Substitutions in a minibinder against a ParB/Spo0J protein

The target was a ParB/Spo0J HTH domain-containing protein from Lachnospiraceae.

Target sequence: MVLAYNIQREDIRPSEKAWAYRMKMEALSHQGVKGEAYTAELVGETAGDCARTVQRYIRLTYLNPELLDYADQGKVSLSVAERLSFLSEEAQGWVLQNLNGNTVVLSKSRAETLKEESERGILTEERVRDILNQDVKRISITISAKKIKDYFPQDYTKDQMEEVIFKLLDSWREEMYQDA

Starting minibinder: MSLEELFEKVGGGDYPLLRELMKEYREARREYARTKDPEDRRKMEIVLKQYREAMAKAMKERLKRQQ

Structure prediction before any mutation:
């Protein structure tokens, strides 16, 4: 009951919930309860979490403290943090170095790629950097020139159309942010 | 208000040890990242273990006090 109260609090941090679940799992196992999945179901019952959710939180106890702090701040999701927990301590450090750059968005897809390459033994510092930065550098938008030309006089050059388009985008962006 | 303030400090709850260990871990990890020296890696891993043990102990004590 008391454990359930602590875990169910809306302001309890993922790190605290993870370690509380881990400690409860260990206590039940020490009392003779068998079966990891069954034990996790028991741990989660009073907190309203299913066994899978309990096990996901427990994985977070394998994160280095700095990445766990990111999860506490909501900077990475539980799903991403779980995937990172399977990386070696060294690889987790590589991920952290790239996250501190503040230009990296760590998607679930990128976290899954990191985990898969780690399991295959091919994850290197350079690969971590590439995975976390490559999509940002390669984002492109392709717009049909035929459709765009219909909006402009026929004597407009590509450069003139681009100038107008970006001016319009700037105006649109400013309007979007004025309601913030 | 006191419970929320207590929980902020309870992440620590007077968990100054956890705060100090986090600072030490952060410094050790940065040093290892800079030097790549196996001895610095060992130092980092020792602090990491200390942090995890302190967190586990804190959560066990919290669970006991609330039973």
């Amino acid at each position: 009951m008391v454990l359930a109260y602590n875990i169910q609090r809306e302001d309890i941090r993922p790190s605290e919930k993870a370690w509380a679940y881990r400690m409860k799992m260990e206590a039940l196992s020490h009392q003779g309860v068998k079966g990891e999945a069954y034990t996790a179901e028991l741990v989660g019952e009073t907190a309203g979490d299913c066994a899978r959710t309990v096990q996901r939180y427990i994985r977070l106890t394998y994160l280095n403290p700095e990445l766990l702090d990111y999860a506490d701040q909501g900077k990475v999701s539980l799903s991403v943090a779980e995937r990172l927990s399977f990386l070696s301590e060294e690889a987790q450090g590589w991920v952290l170095q790239n996250l501190n750059g503040n230009t990296v968005v760590l998607s679930k897809s990128r976290a899954e790629t990191l985990k898969e390459e780690s399991e295959r033994g091919i994850l290197t510092e350079e690969r971590v950097r590439d995975i976390l930065n490559q999509d940002v550098k390669r984002i492109s938008i392709t717009i049909s020139a035929k459709k765009i030309k219909d909006y402009f006089p026929q004597d407009y050059t590509k450069d003139q159309m681009e100038e107008v388009i970006f001016k319009l985008l700037d105006s649109w962006r400013e309007e979007m942010y004025q309601d913030a | 208000m006191s419970l929320e303030e207590l929980f902020e400090k309870v992440g620590g709850g007077d968990y100054p040890l956890l705060r100090e260990l986090m600072k030490e871990y952060r410094e050790a990890r940065r040093e290892y990242a800079r030097t790549k020296d196996p001895e610095d890696r060992r130092k980092m891993e020792i602090v990491l273990k200390q942090y995890r043990e302190a967190m586990a102990k804190a959560m066990k004590e919290r669970l006991k006090r609330q039973q």

All structures and binding changes described here were predicted by computer, with none measured at the bench.

The first mutant changed the binder's Glu4 to Asp, Ala33 to Gly, Leu48 to Phe and Arg62 to Met. Glu4 had no stable target contact, Ala33 grazed target Gln97, Leu48 rested on target Pro65 and Glu89, and Arg62 formed a salt bridge with target Glu16. Predicted affinity fell sharply, so the starting sequence remained the working design. No reliable binding mode emerged, and the blame could not be divided among the substitutions.

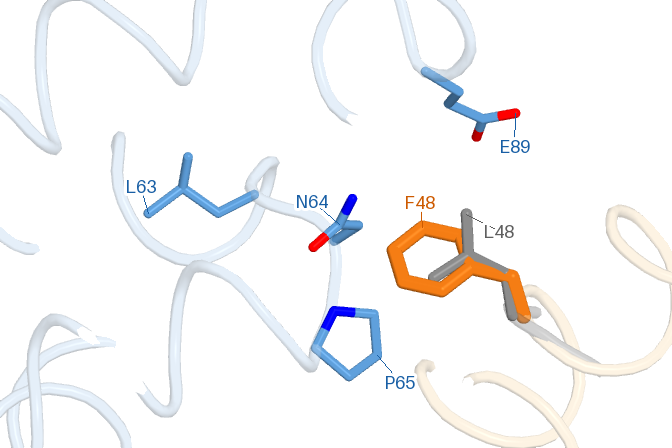
Leu48 (old side chain, gray) to Phe (new, orange), overlaid on the earlier pose, with target Leu63, Asn64, Pro65 and Glu89 in blue. These views use one predicted model apiece and draw its polar contacts as dashes; some don't hold up in repeat predictions, and the text doesn't count them.

Next, Met55, which lay against target Trp19, became Trp, and Gln67, which had no lasting contact, became Leu. The calculation strongly disfavored the pair. Trp55 touched target Ser15 as well as Trp19, but the binder shifted, perhaps to make room for the bulky ring. Leu67 found no partner.

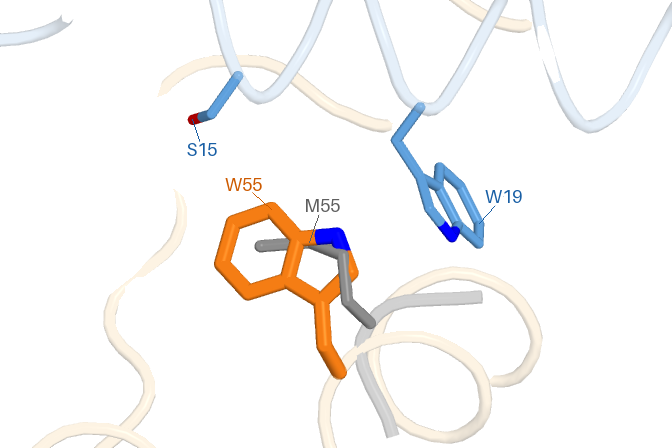
Met55 to Trp beside target Ser15 and Trp19.

Glu8 to Lys reversed a charge in the binder's first helix, at a position without a regular target contact. Predicted affinity increased, and Lys8 entered the working design. It made no stable contact either, so direct interactions did not explain the gain. A close approach between the like charges of binder Glu45 and target Glu89 disappeared, and a more positive binder may have suited this acidic site.

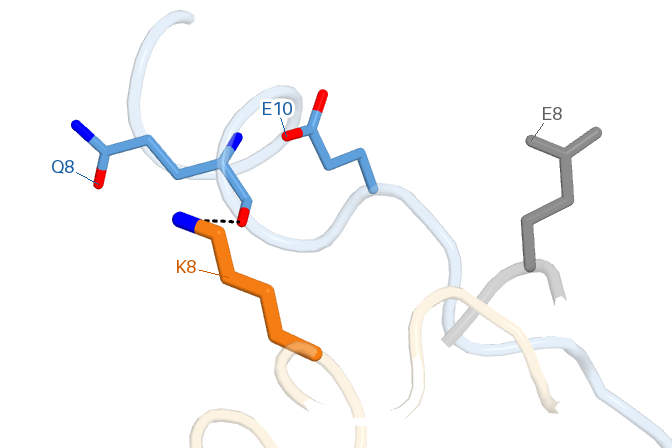
Glu8 to Lys with target Gln8 and Glu10, the old binder overlaid on the new pose.

Arg26 to His replaced a second-helix residue that leaned on target Glu66 and formed a salt bridge with it. This was predicted to be highly deleterious. The binder adopted a different pose, with His26 against target Ser15, Glu16 and Trp19. Shorter and mostly uncharged, histidine probably could not hold the helix beside Glu66 as arginine had.

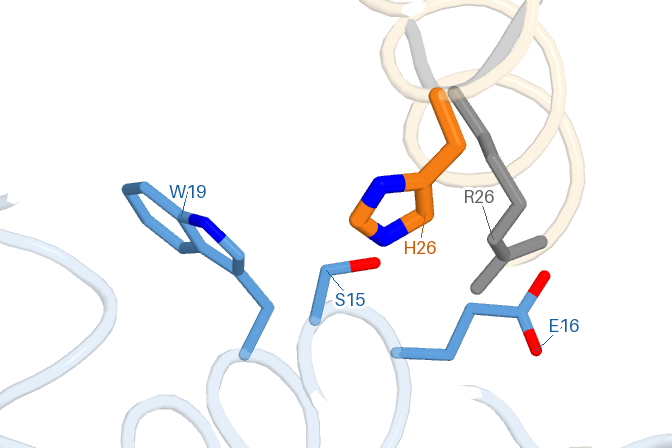
Arg26 to His with target Ser15, Glu16 and Trp19, the old binder overlaid on the new pose.

In the third helix, Ala56 to Val came with Met59 to Leu. Ala56 had touched target Trp19 and Met23, and Met59 target Glu16, Trp19 and Ala20. A large decrease in predicted affinity followed. The binder sat differently, with Val56 on target Glu16 and Trp19, and Leu59 on target Trp19, Ala20 and Met23. Both replacements were hydrophobic but branched, suggesting that shape mattered on this patch.

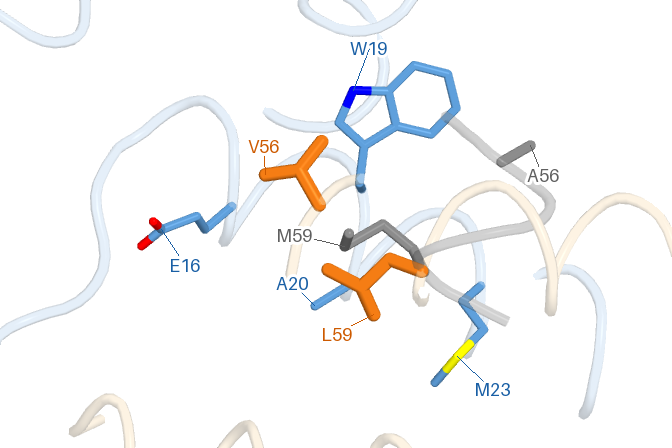
Ala56 to Val and Met59 to Leu with target Glu16, Trp19, Ala20 and Met23.

Another mutant returned Lys8, still without a target partner, to Glu and changed Ala33, which touched target Gln97, to Leu. It was heavily disfavored by the calculation, although Leu33 reached target Gly93 as well as Gln97. Undoing the earlier charge reversal probably contributed, leaving the leucine's own effect uncertain.

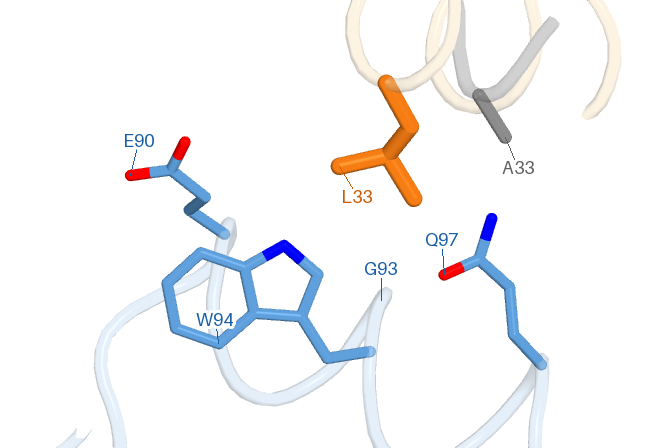
Ala33 to Leu near target Glu90, Gly93, Trp94 and Gln97.

Arg26 to Leu and Arg62 to Lys altered the salt-bridge partners of target Glu66 and Glu16, respectively. Predicted affinity dropped steeply, and the binder could not be placed with confidence. Leucine cannot pair with an acid, while lysine keeps the charge but lacks arginine's reach and broad hydrogen-bonding head. Either change could have been responsible.

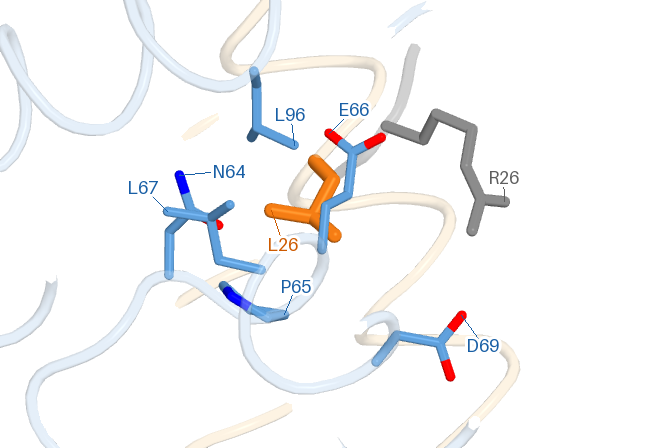
Arg26 to Leu, overlaid on the earlier pose, near target Pro65, Glu66 and Asp69.

Met55, the neighbor of target Trp19, was then changed to Tyr alone. The substitution was predicted to be very deleterious. Tyr55 touched target Trp19 and Ser15 and hydrogen-bonded to the serine, yet the binder moved, as it had with tryptophan. Both results suggested that a slim, flexible chain fitted here better than a rigid ring, even one offering extra contacts.

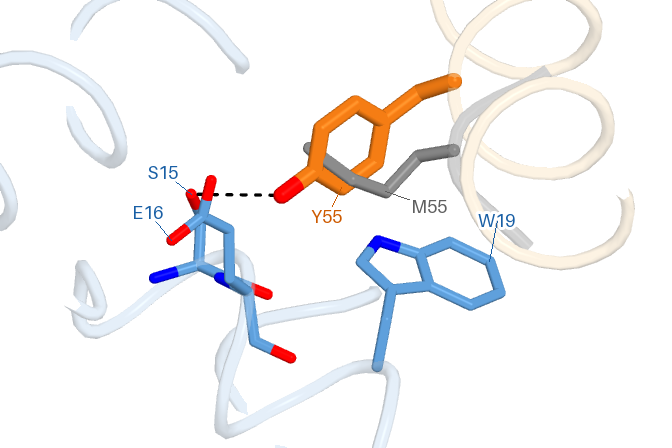
Met55 to Tyr with target Ser15, Glu16 and Trp19.

Arg62 to Gln put a neutral side chain in place of the one paired with target Glu16. The calculation strongly disfavored it and gave no dependable pose. Because nothing else had changed, this was the clearest sign that Arg62 mattered, most likely because its salt bridge secured the end of the third helix.

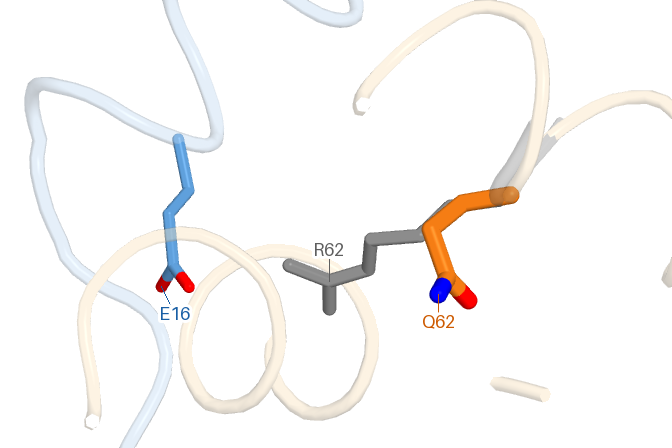
Arg62 to Gln, overlaid on the earlier pose, with target Glu16.

Arg41 to Ala shortened a third-helix residue that only brushed target Glu90 in the working design. The change was predicted to be neutral and was not kept. Ala41 made no lasting contact, but there had apparently been little to lose.

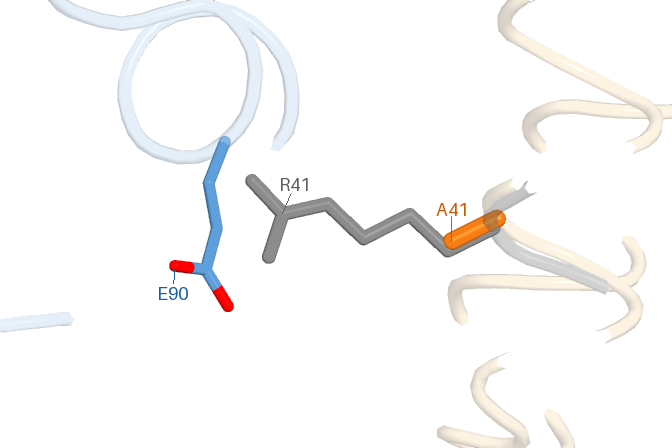
Arg41 to Ala with target Glu90.

Ser2 to Asp, in a loop with no stable target contact, was combined with Met22 to Arg, where the second helix met target Pro65 and Asp69. Predicted affinity rose, and both joined the working design. Arg22 kept methionine's contacts and added a salt bridge to Asp69, while Asp2 remained unengaged. Binder Arg52 also gained a hydrogen bond to the backbone of target Thr61 and contact with target Tyr62, though binder Glu45 again approached target Glu89. The new charge pair was a plausible cause, but Arg22 was not tested alone.

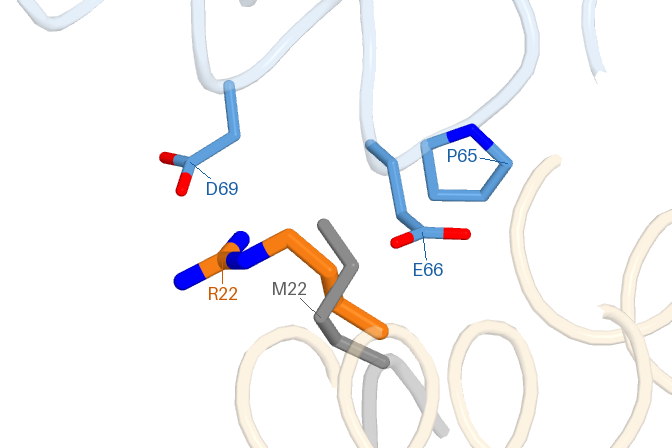
Met22 to Arg with target Pro65, Glu66 and Asp69.

Arg29 to Ala accompanied Tyr51 to Arg. Arg29 had lain across target Glu66 and Leu96, pairing with the glutamate, and Tyr51 had rested on target Pro65. This mutant was strongly disfavored in the calculation, with no trustworthy pose. Removing a long side chain and putting a charge against the nonpolar proline ring could each have hurt.

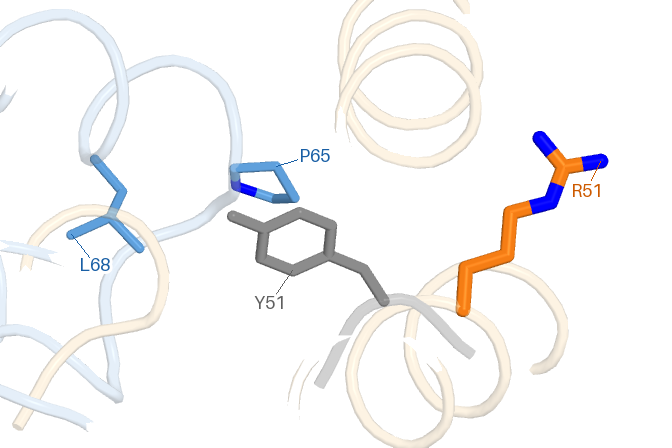
Tyr51 to Arg, overlaid on the earlier pose, with target Pro65 and Leu68.

Tyr25 to Gly removed a second-helix side chain that covered target Asn64, Pro65 and Glu66 and hydrogen-bonded to the asparagine. Predicted affinity decreased greatly. Gly25 held none of those contacts, and the binder slid. It gained contacts with target Glu90 and Gly93, but Arg22 no longer lay against target Asp69 and Arg26 lost its bridge to target Glu66. The ring probably helped position its neighbors, and glycine may also have loosened the helix.

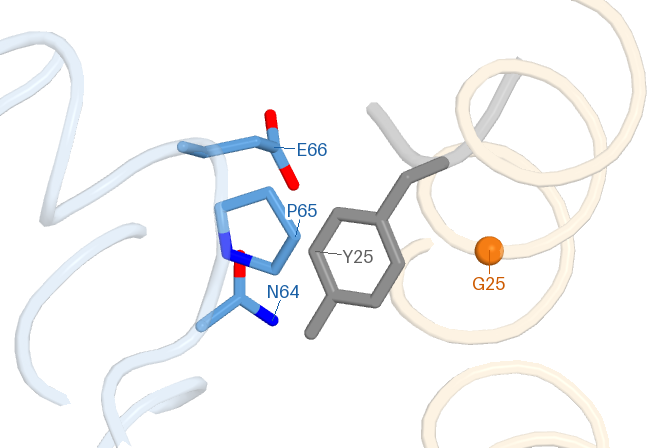
Tyr25 to Gly with target Asn64, Pro65 and Glu66.

Phe7, which had no regular target contact, next became Trp, while Arg29, on target Glu66 and Leu96, became His. Predicted affinity was about unchanged, and neither was retained. His29 gave up the Glu66 salt bridge but touched target Gly93, Leu96 and Gln97 and hydrogen-bonded to the Gly93 backbone. Binder Tyr32 also settled against target Glu90, while Trp7 found no partner. The new interactions may have offset the lost one.

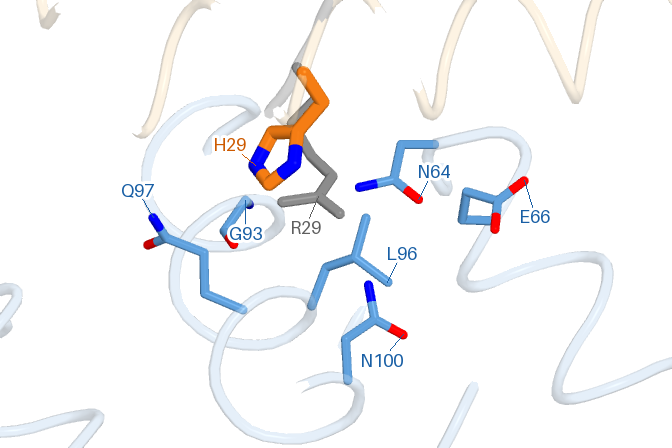
Arg29 to His near target Glu66, Gly93, Leu96 and Gln97.

A broader mutant changed Phe7 to Met, Val10 to Phe, Tyr15 to Arg and Ala33 to Met. The first two lacked stable target contacts, while Tyr15 skimmed target Glu16 and Ala33 target Gln97. The set was predicted to be beneficial and became part of the working design. Arg15 formed a salt bridge with target Glu16 and a hydrogen bond to the backbone of target Asp11, while lying against the target's like-charged Arg13. Met33 spread over target Gly93, Trp94 and Gln97, and Met7 and Phe10 stayed unengaged. The pose shifted, breaking the bridge from binder Arg26 to target Glu66 and bringing binder Asp14 near the like charge of target Glu16. New contacts at both ends of the second helix may have outweighed these costs, though no single substitution could be credited.

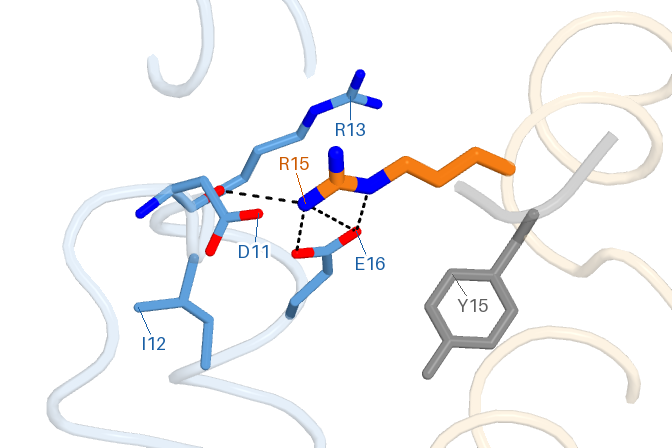
Tyr15 to Arg with target Asp11, Ile12, Arg13 and Glu16.

Then came Met33 to Lys, Lys36 to Pro, Arg41 to Val and Ala56 to Ser. Met33 had covered target Gly93, Trp94 and Gln97, and Ala56 target Trp19 and Met23. Lys36, in a loop, paired with target Glu125, and Arg41 by now paired with target Glu90. The calculation disfavored the combination by a wide margin and yielded no convincing pose. Removing salt bridges while making nonpolar contacts polar was probably too much at once.

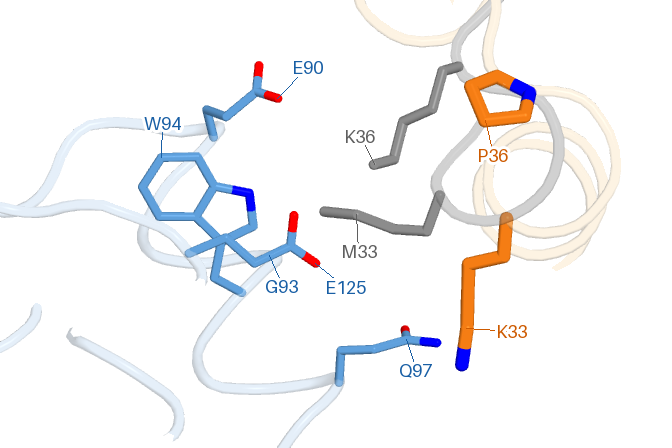
Met33 to Lys and Lys36 to Pro, overlaid on the earlier pose, near target Gly93, Trp94, Gln97 and Glu125.

Arg29 to Lys, Leu48 to Arg, Arg52 to His and Arg62 to Pro were made together. Arg29 and Arg62 had paired with target Glu66 and Glu16, and Leu48 had touched target Pro65 and Glu89. Arg52 had lain on target Trp19 and hydrogen-bonded to the backbone of target Tyr62 and Leu63. Predicted affinity plunged, leaving no reliable pose. The loss of Arg62 might have sufficed, given the glutamine result, and proline also tends to break helices.

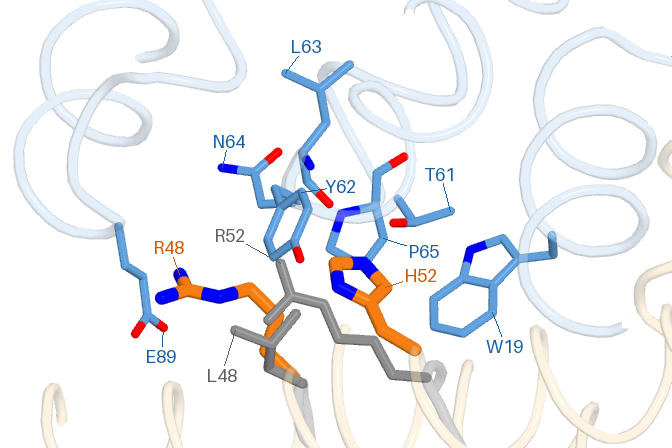
Arg52 to His and Leu48 to Arg, overlaid on the earlier pose, near target Trp19, Tyr62, Leu63, Pro65 and Glu89.

Another mutant changed Arg22 to Leu, Arg26 to Tyr, Met33 to Glu and Leu48 to Lys. On the target, Arg22 had contacted Pro65 and Asp69, Arg26 had touched Glu66, Met33 had covered the patch around Trp94, and Leu48 had met Pro65 and Glu89. The set was predicted to be severely deleterious. Leu22 and Tyr26 kept those neighbors, without the Asp69 salt bridge, while Glu33 made only a hydrogen bond to target Gln97 and Lys48 gained a bridge to target Glu89. Binder Arg19 now paired with target Asp69, but binder Tyr32 and Arg41 lost their bonds to target Glu90, as did Lys36 with target Glu125. The losses seemingly outweighed the new charge pairs.

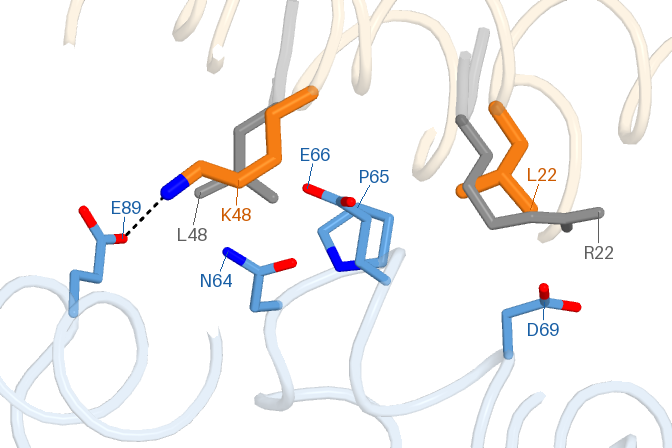
Arg22 to Leu and Leu48 to Lys near target Pro65, Glu66, Asp69 and Glu89.

The best design overall carried Ser2 to Asp, Phe7 to Met, Glu8 to Lys, Val10 to Phe, Tyr15 to Arg, Met22 to Arg and Ala33 to Met. The calculation strongly favored it over the start, and its interface was predicted with confidence.

Final minibinder: MDLEELMKKFGGGDRPLLRELRKEYREARREYMRTKDPEDRRKMEIVLKQYREAMAKAMKERLKRQQ

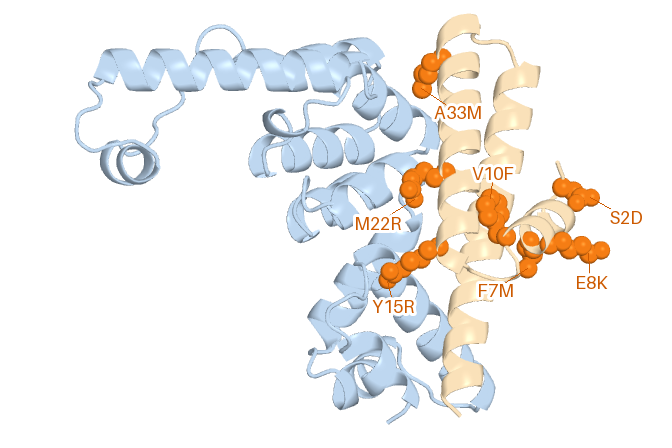
The final complex, with the target pale blue, the binder pale orange and side chains that differ from the start as orange spheres.

For this target, the predictions favored long, positive side chains facing its acids: binder Arg62 and Arg15 at target Glu16, and binder Arg22 at target Asp69. The evidence was firmest for Arg62, since the other two arrived with further substitutions. Lysine was also preferred to glutamate at binder position 8, without direct contact. Around target Asn64, Pro65 and Glu66, the predictions favored keeping the ring of binder Tyr25 and the long chain of Arg26, even though the latter's salt bridge did not persist. Binder positions 29 and 41 appeared more tolerant, accepting His and Ala, respectively, in the settings tested.

Near target Trp19, the calculation preferred flexible methionine at binder position 55. Combined substitutions gave more tentative support to the binder's small Ala56 and unbranched Met59 on the same patch, Arg52 bonded to the target backbone, Leu48 and Tyr51 over target Pro65, and Met33 by target Trp94. The predictions argued against aromatic rings at binder position 55, branched chains at 56 and 59 together, stripping the side chain from Tyr25, and replacing Arg26 or Arg62.